The target was a bacterial YdhG-like domain-containing protein.

Target sequence: MLRNANSKSNDVLPGGVDEYIEKCPKDVQVRLTDIRIAIQAAAPGSTETVSYFQMPGYFYEGYDYNGMFAWFSFKKPHVRLHVRPPVLEDNKEDLGGYASTKAIVSFPVDRAIPKILVKKLVKASIKAMKQKNESA

Starting nanobody, numbered sequentially along the chain: QVQLVESGGGLVQAGGSLRLSCAASGFTISTKIMYWYRQAPGKEREWVAAIDDTGDDTEYADSVKGRFTISRDNAKNTVYLQMNSLKPEDTAVYYCYVGYRGSYWGQGTQVTVSA

Co-folded model of the target and the binder:
Amino acid sequence: MLRNANSKSNDVLPGGVDEYIEKCPKDVQVRLTDIRIAIQAAAPGSTETVSYFQMPGYFYEGYDYNGMFAWFSFKKPHVRLHVRPPVLEDNKEDLGGYASTKAIVSFPVDRAIPKILVKKLVKASIKAMKQKNESA
Amino acid sequence: QVQLVESGGGLVQAGGSLRLSCAASGFTISTKIMYWYRQAPGKEREWVAAIDDTGDDTEYADSVKGRFTISRDNAKNTVYLQMNSLKPEDTAVYYCYVGYRGSYWGQGTQVTVSA
């Protein structure tokens, strides 16, 4: 039951995240795949889903929806990493020239993904998520 | 002023080795991700390697993995690229890069690998 819900949000077929990526232009697929790999490397054992926001998102089993810590998306001409506030503000000096909001940093599709930066931000987001959920 | 100065480039025969250095001034690298890029003639600048602030996490482009090693000496405010088993396709200008307060590039150092 839980797997089927993850696979069926909106136009996404079984596989969820794979289908999200496959529907993007081919050059975008390369970039989203690099972000996906970096998130998975920074978050071993996490669960990948599209069920909550119709975009790929990441959480650990044993935490509810409020335990999600990373997402990615495509919004032309960028691919985007989403993390929990205040991670981007706390790491502002590593973001270089990348455009960012409180929760979103944007990477141009025509450039390689800075995987070490993505991993640093995701690890910081996991720490923020755990601190909030464990102190509650 | 933020500056990055690369050195250690030169002409080397295929199969040889070079060690590039990037000396930083105007900021400390100890809290920053540091990068190497290269640009071959007629090609766009491409990423080569990255290293996190402590040196515990490194990443490499597939074309150099197993042959190149990025490292850092935070006390000397310097990043290195050890290049082994060099190939003619490694011929390029090599650039050090940091995203600190925008984007800063070094002037580059030429590496030429002869057949």

However plausible they look, all structures and binding effects here were computed rather than measured.

## Design 1: Y100N

Tyr100, in the binder's CDR3, packed against the target's Glu93. Y100N was predicted to be affinity-lowering relative to the starting nanobody, which served as the reference. The variant had no reliable docked position. A small amide probably could not replace the broad surface that the ring offered the glutamate.

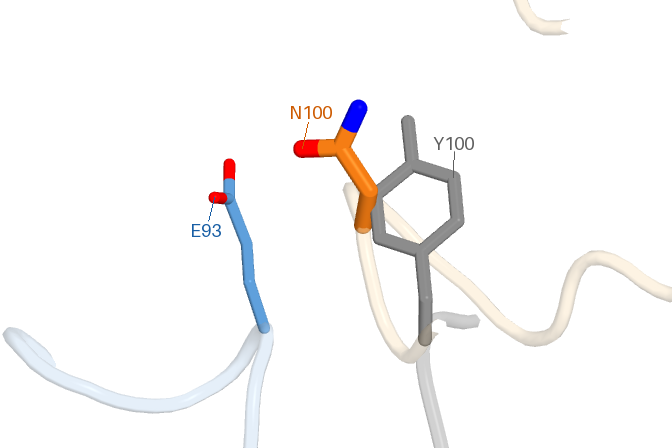
Y100N beside the target's Glu93, with the old side chain in gray, the new one in orange and target residues in blue. These views use one predicted model apiece and draw its polar contacts as dashes; the text goes by what most predictions agree on, which may be fewer bonds.

## Design 2: Y100V

This design replaced the same tyrosine, which lay against the target's Glu93, with valine. Introducing Y100V decreased the predicted affinity, and the binding mode became uncertain. Hydrophobicity alone was apparently not enough, perhaps because valine lacks the ring's reach.

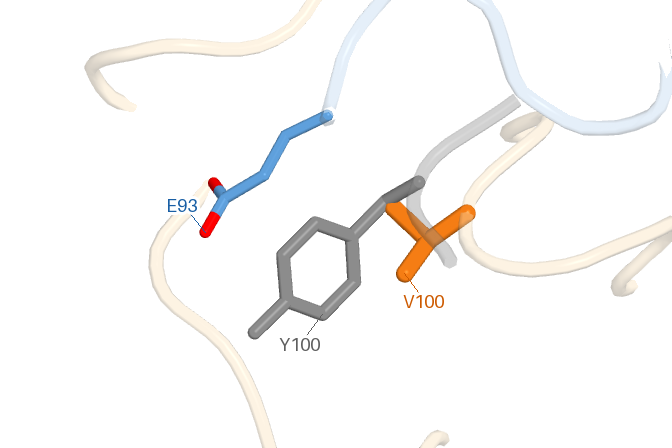
Y100V near the target's Glu93.

## Design 3: K32N

Lys32 in the binder's CDR1 formed a salt bridge with the target's Glu93. The K32N variant's modelled grip was far looser than the reference's, with no dependable placement on the target. Short, neutral asparagine probably supplied neither lysine's charge pairing nor its nonpolar stem for packing.

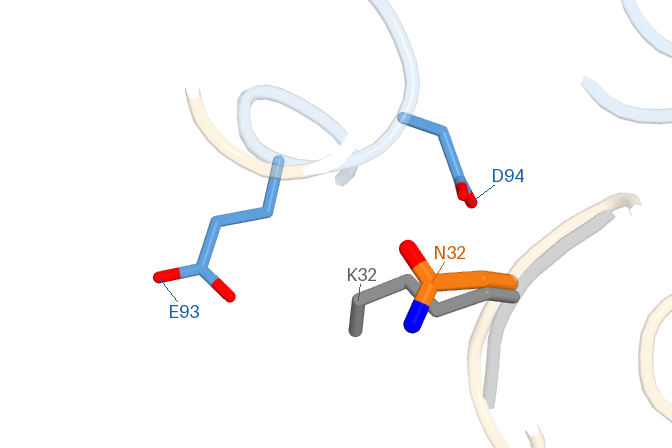
K32N overlaid on the reference pose, with the target's Glu93 and Asp94.

## Design 4: Y100D

Here aspartate took the place of the binder's Tyr100, the ring resting on the target's Glu93. Predicted recognition of the target was much poorer, and no convincing complex emerged. Besides removing the ring, the substitution put a negative charge near a glutamate, which may explain why it fared worse than asparagine or valine.

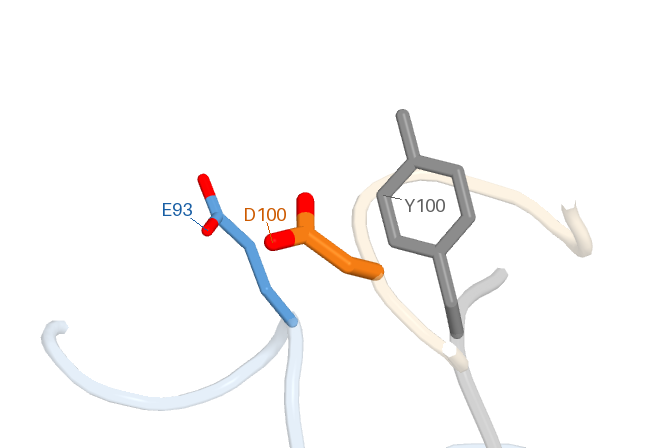
Y100D next to the target's Glu93.

## Design 5: D57I and G102M

The binder's Asp57 (CDR2) packed against the target's Ile116 and formed a salt bridge with its Lys119, while Gly102 (CDR3) only grazed the target's Gly96 and Gly97. The double substitution was predicted to be strongly affinity-lowering. Its docking was unresolved. Losing the charge pair or crowding the CDR3 loop could each have been responsible.

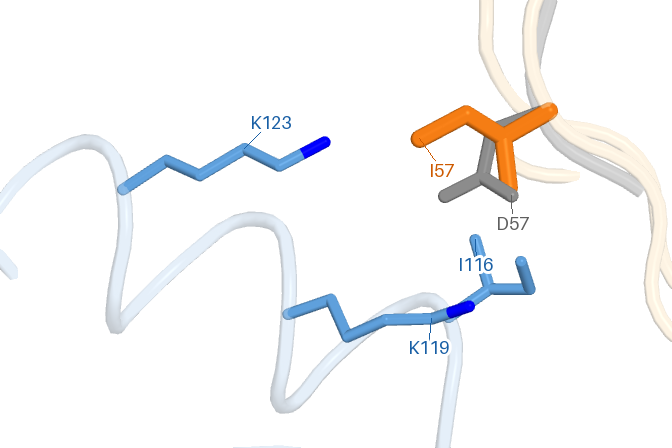
D57I overlaid on the reference pose, with the target's Ile116, Lys119 and Lys123.

## Design 6: G99F

Gly99 in the binder's CDR3 made a backbone-to-backbone hydrogen bond with the target's Gly96. Introducing G99F sharply decreased the computed affinity and left the binder without a settled position. Such a bond requires the two main chains to approach closely, and a phenyl ring probably got in the way.

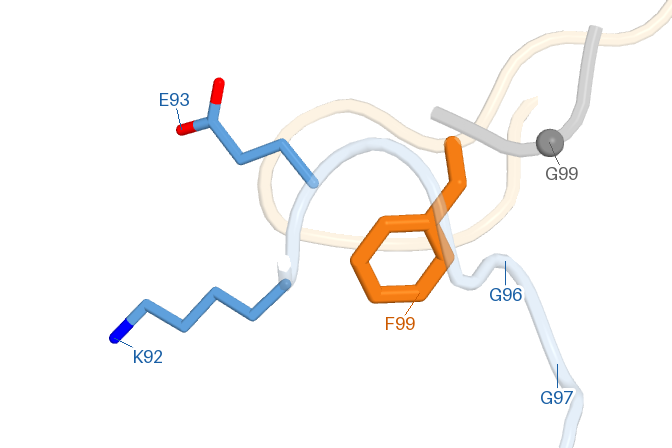
G99F with the target's Lys92, Glu93, Gly96 and Gly97.

## Design 7: R101F and G102A

In the binder's CDR3, Arg101 formed a salt bridge with the target's Glu93, and Gly102 brushed the target's Gly96 and Gly97. With both replaced, the predicted grip was looser than before. The model was too uncertain to assign new contacts. The lost positive charge was a plausible cause, though alanine might also have restricted the loop.

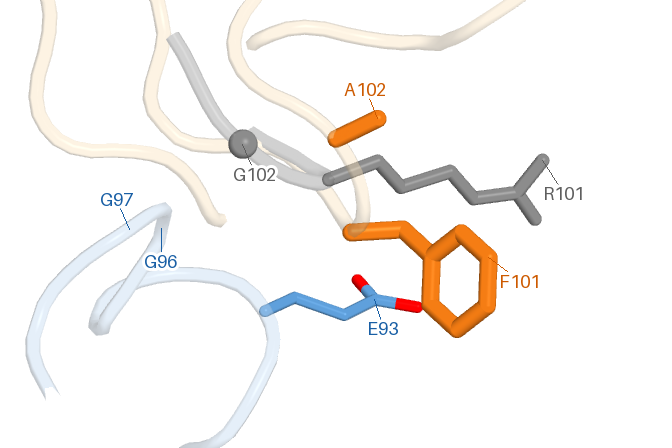
R101F and G102A with the target's Glu93, Gly96 and Gly97.

## Design 8: R101I

This time the binder's Arg101, paired with the target's Glu93, was changed alone. In the R101I variant, modelled recognition was far poorer, and no trustworthy pose was found. This suggested that a long, positive side chain suited the acidic patch better than a branched hydrocarbon.

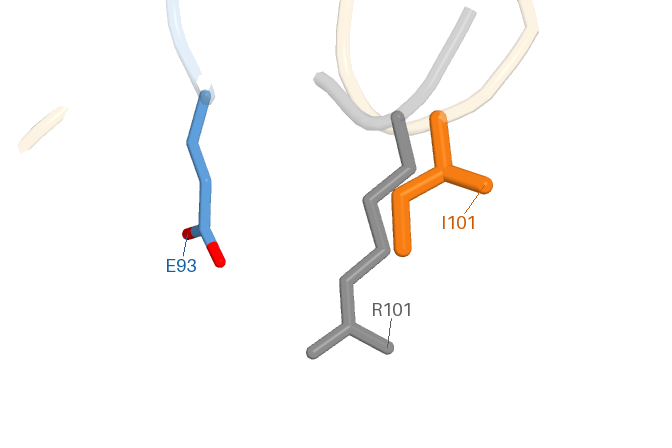
R101I overlaid on the reference pose, near the target's Glu93.

## Design 9: K32Y

Tyrosine replaced the binder's Lys32, the other salt-bridge partner of the target's Glu93. K32Y came out as affinity-lowering in the prediction, though less severely than K32N. Its placement remained doubtful. The ring may have offered some packing while fitting too awkwardly to make up for the lysine.

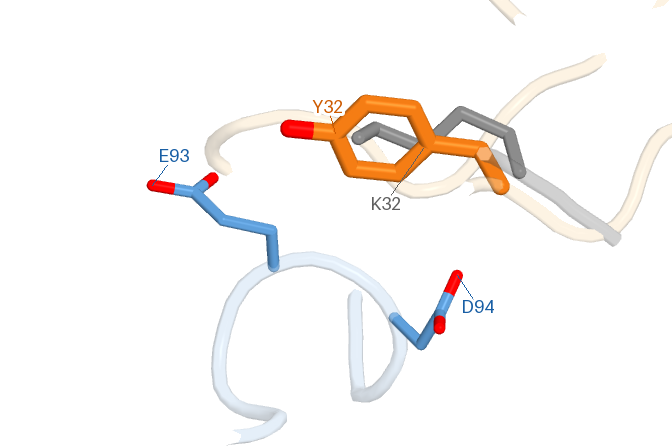
K32Y beside the target's Glu93 and Asp94.

## Design 10: T28S and D53E

Neither Thr28 in the binder's CDR1 nor Asp53 in its CDR2 had a steady contact with the target. Introducing T28S and D53E greatly increased the predicted affinity, and this design became the reference.

Ser28 still made no steady contact, but Glu53 packed against the target's Lys120 and formed a salt bridge with it. Glutamate's extra methylene plausibly brought the lysine within reach, although neither substitution was tried alone.

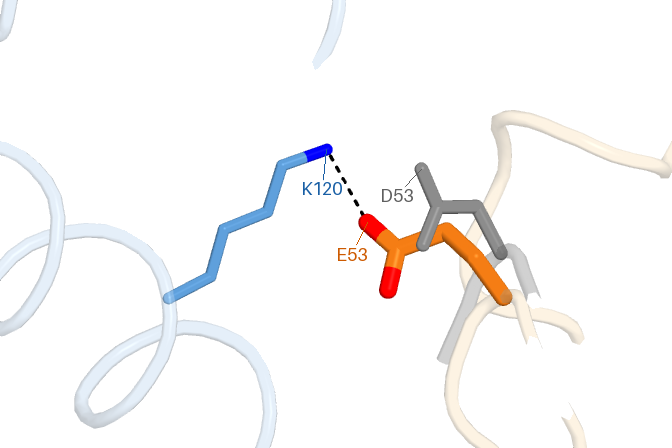
D53E with the target's Lys120.

## Design 11: S103Y

On the new reference, the binder's Ser103 (CDR3) made only glancing contact with the target's Gly97. The S103Y variant's computed grip was much looser, and it found no clear binding position. There was probably too little room for a ring so near the target's glycine-containing loop.

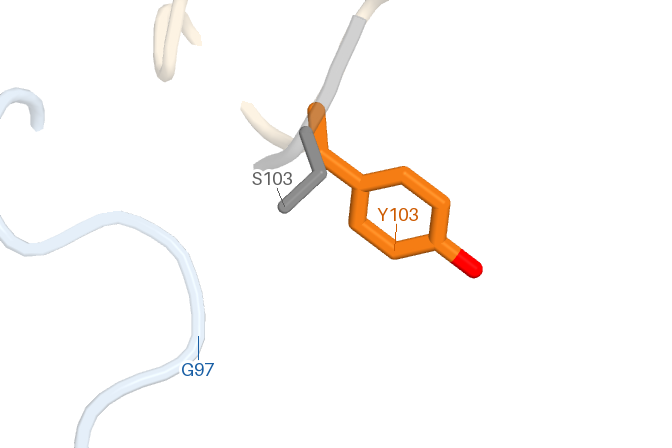
S103Y overlaid on the reference pose, near the target's Gly97.

## Design 12: K32L

In the current reference, the binder's Lys32 formed its salt bridge with the target's Asp94 rather than Glu93. In the K32L variant, predicted recognition was better, so it became the reference, with T28S and D53E retained.

Leu32 packed against the target's Glu93. The binder's Thr31 gained a backbone hydrogen bond to the target's Lys120, and its Ile33 gained packing and a backbone hydrogen bond with the target's Asp94. In exchange, the binder's Arg101 lost its packing and salt bridge with Glu93, and its Glu59 lost a hydrogen bond to the backbone of the target's Lys115.

Leucine may have let CDR1 settle closer, being less polar than asparagine and less bulky than tyrosine. Those two were tried on the starting sequence, however, so the comparison was imperfect.

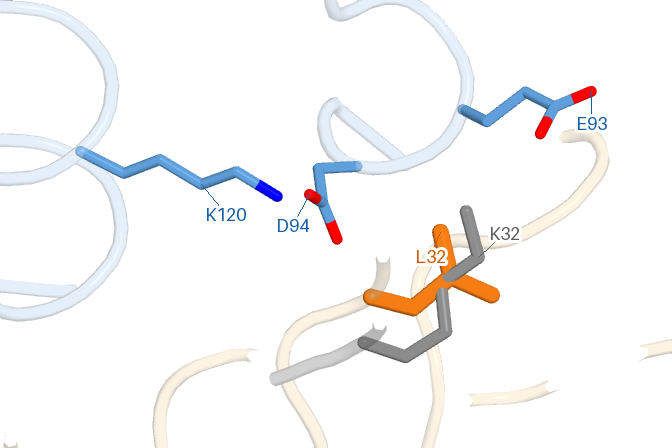
K32L with the target's Glu93, Asp94 and Lys120.

## Design 13: Y35F and D52G

The binder's Tyr35 (CDR1) lightly touched the target's Pro114 and Leu117, and its Asp52 (CDR2) just reached the target's Ile116. Together, Y35F and D52G were predicted to be strongly affinity-lowering. The complex could not be modelled with confidence. Such faint contacts did not explain the drop, though a new glycine could have loosened CDR2.

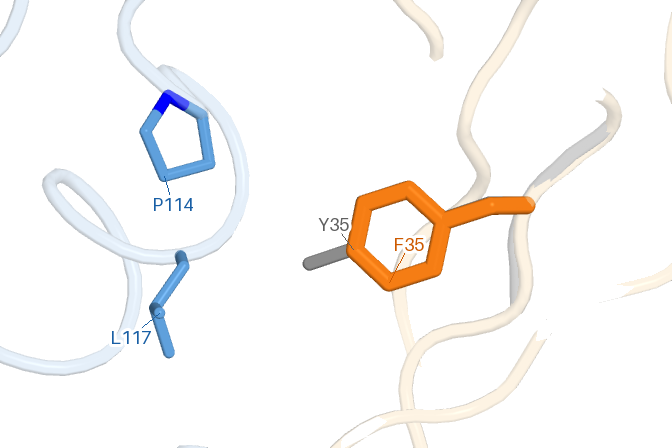
Y35F overlaid on the reference pose, with the target's Pro114 and Leu117.

## Design 14: L32F

The binder's Leu32 packed against the target's Glu93. Introducing L32F greatly decreased the modelled affinity. Yet Phe32 still lay against Glu93, and the binder's Glu59 gained a hydrogen bond to the backbone of the target's Ile116, so the contacts did not account for the result. Taken with K32Y, it suggested that aromatic rings were a poor shape for this position.

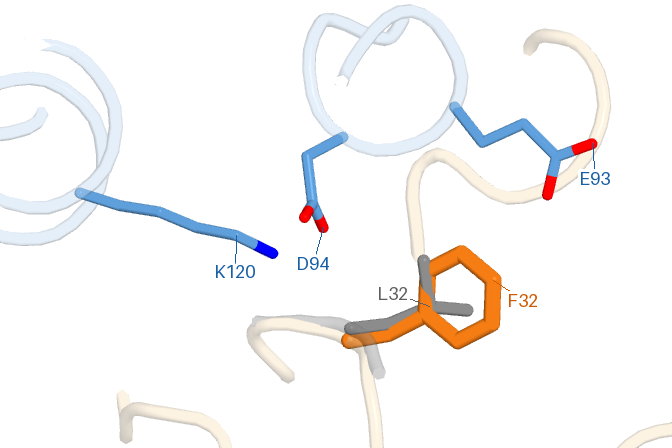
L32F with the target's Glu93, Asp94 and Lys120.

## Design 15: E53Q

The binder's Glu53 had both packing and a salt bridge with the target's Lys120. The E53Q variant's predicted grip was about as tight as before, and the reference kept Glu53. Gln53 preserved the packing without the salt bridge. Since the shorter aspartate had made no steady contact, length seemed to matter more here than charge.

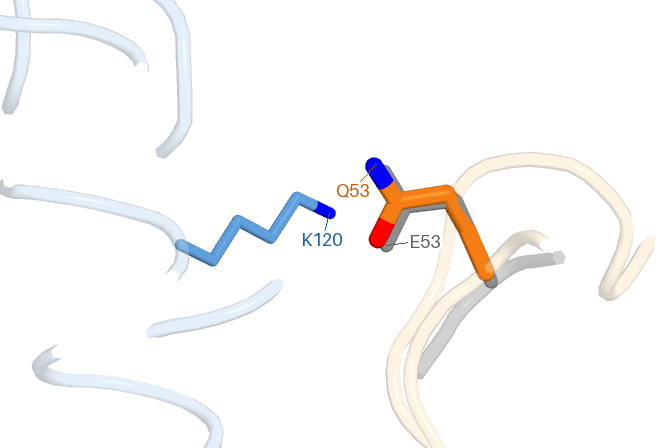
E53Q beside the target's Lys120.

## Design 16: D57I and E59R

In the binder's CDR2, Asp57 formed a salt bridge with the target's Lys119, and Glu59 formed one with the target's Lys115 while also packing against it. Both lay against the target's Ile116. With D57I and E59R, computed recognition was far poorer, and no credible pose remained.

Removing two acids and adding a positive charge probably mismatched this lysine-rich helix. Both designs containing D57I fared badly, but neither isolated it.

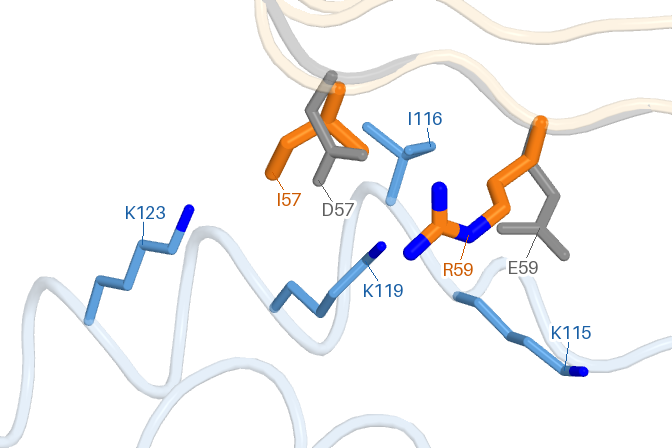
D57I and E59R overlaid on the reference pose, with the target's Lys115, Ile116, Lys119 and Lys123.

## Design 17: A50F and G99K

The binder's Ala50 (CDR2) packed against the target's Ile116, and its Gly99 shared a main-chain hydrogen bond with the target's Gly96. The A50F and G99K variant was predicted to be strongly affinity-lowering. Its position on the target was ill defined. Both substitutions added bulk at close contacts, and although G99F had already pointed to little room at position 99, their effects could not be separated.

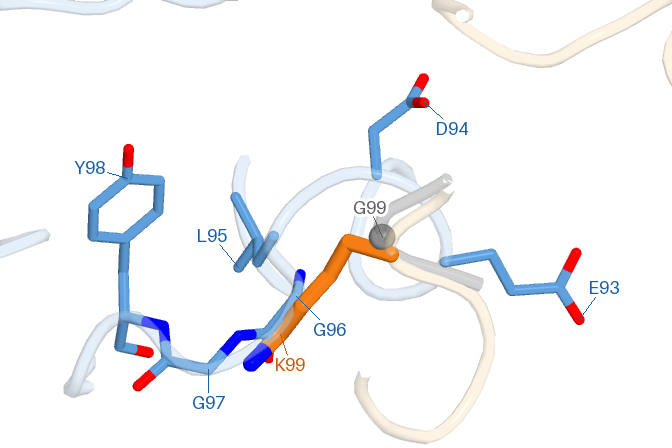
G99K overlaid on the reference pose, with the target's Glu93, Asp94, Leu95, Gly96, Gly97 and Tyr98.

## What the predictions favored

The best was design 12, carrying T28S, K32L and D53E. It had a confidently modelled interface and was predicted to bind far better than the starting nanobody.

Final sequence: QVQLVESGGGLVQAGGSLRLSCAASGFSISTLIMYWYRQAPGKEREWVAAIDETGDDTEYADSVKGRFTISRDNAKNTVYLQMNSLKPEDTAVYYCYVGYRGSYWGQGTQVTVSA

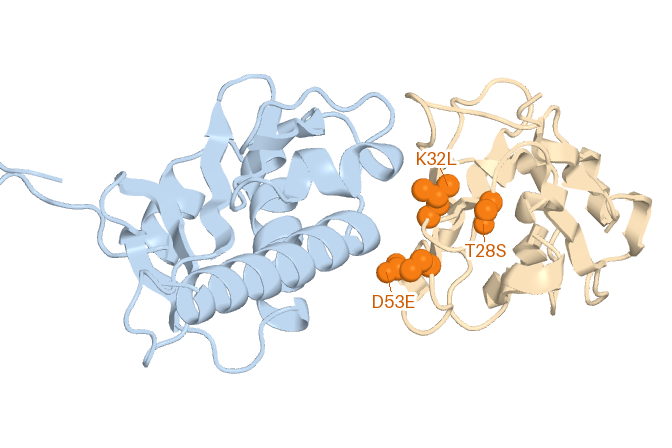
The whole final complex, with the target in pale blue, the binder in pale orange and the side chains that differ from the start as orange spheres.

Along the target's lysine-rich helix, the predictions favored nonpolar packing flanked by acids. The binder's Ile33 covered the target's Ile116, Leu117 and Lys120, with the small Ala50 also against Ile116. The binder's Asp57 and Glu59 paired with the target's Lys119 and Lys115, while position 53 appeared to need enough length to reach Lys120, with glutamate or glutamine serving about equally.

At the target's Glu93 and Asp94, they favored a medium-sized aliphatic residue at binder position 32 and the tyrosine ring at 100. Backbone hydrogen bonds mattered in the model too, linking the binder's Thr31, Ile33, Gly99, Tyr100 and Gly102 to the target's Lys120, Asp94, Gly96, Glu93 and Gly97, respectively. Keeping binder positions 99, 102 and 103 small probably allowed CDR3 that close approach.

The predictions argued against asparagine or aromatics at binder position 32, smaller or acidic residues at 100, and bulk beside the target's glycines. They also disfavored stripping the acids from CDR2 or making the binder's Arg101 hydrophobic, although the latter was tried only while that arginine still paired with the target's Glu93.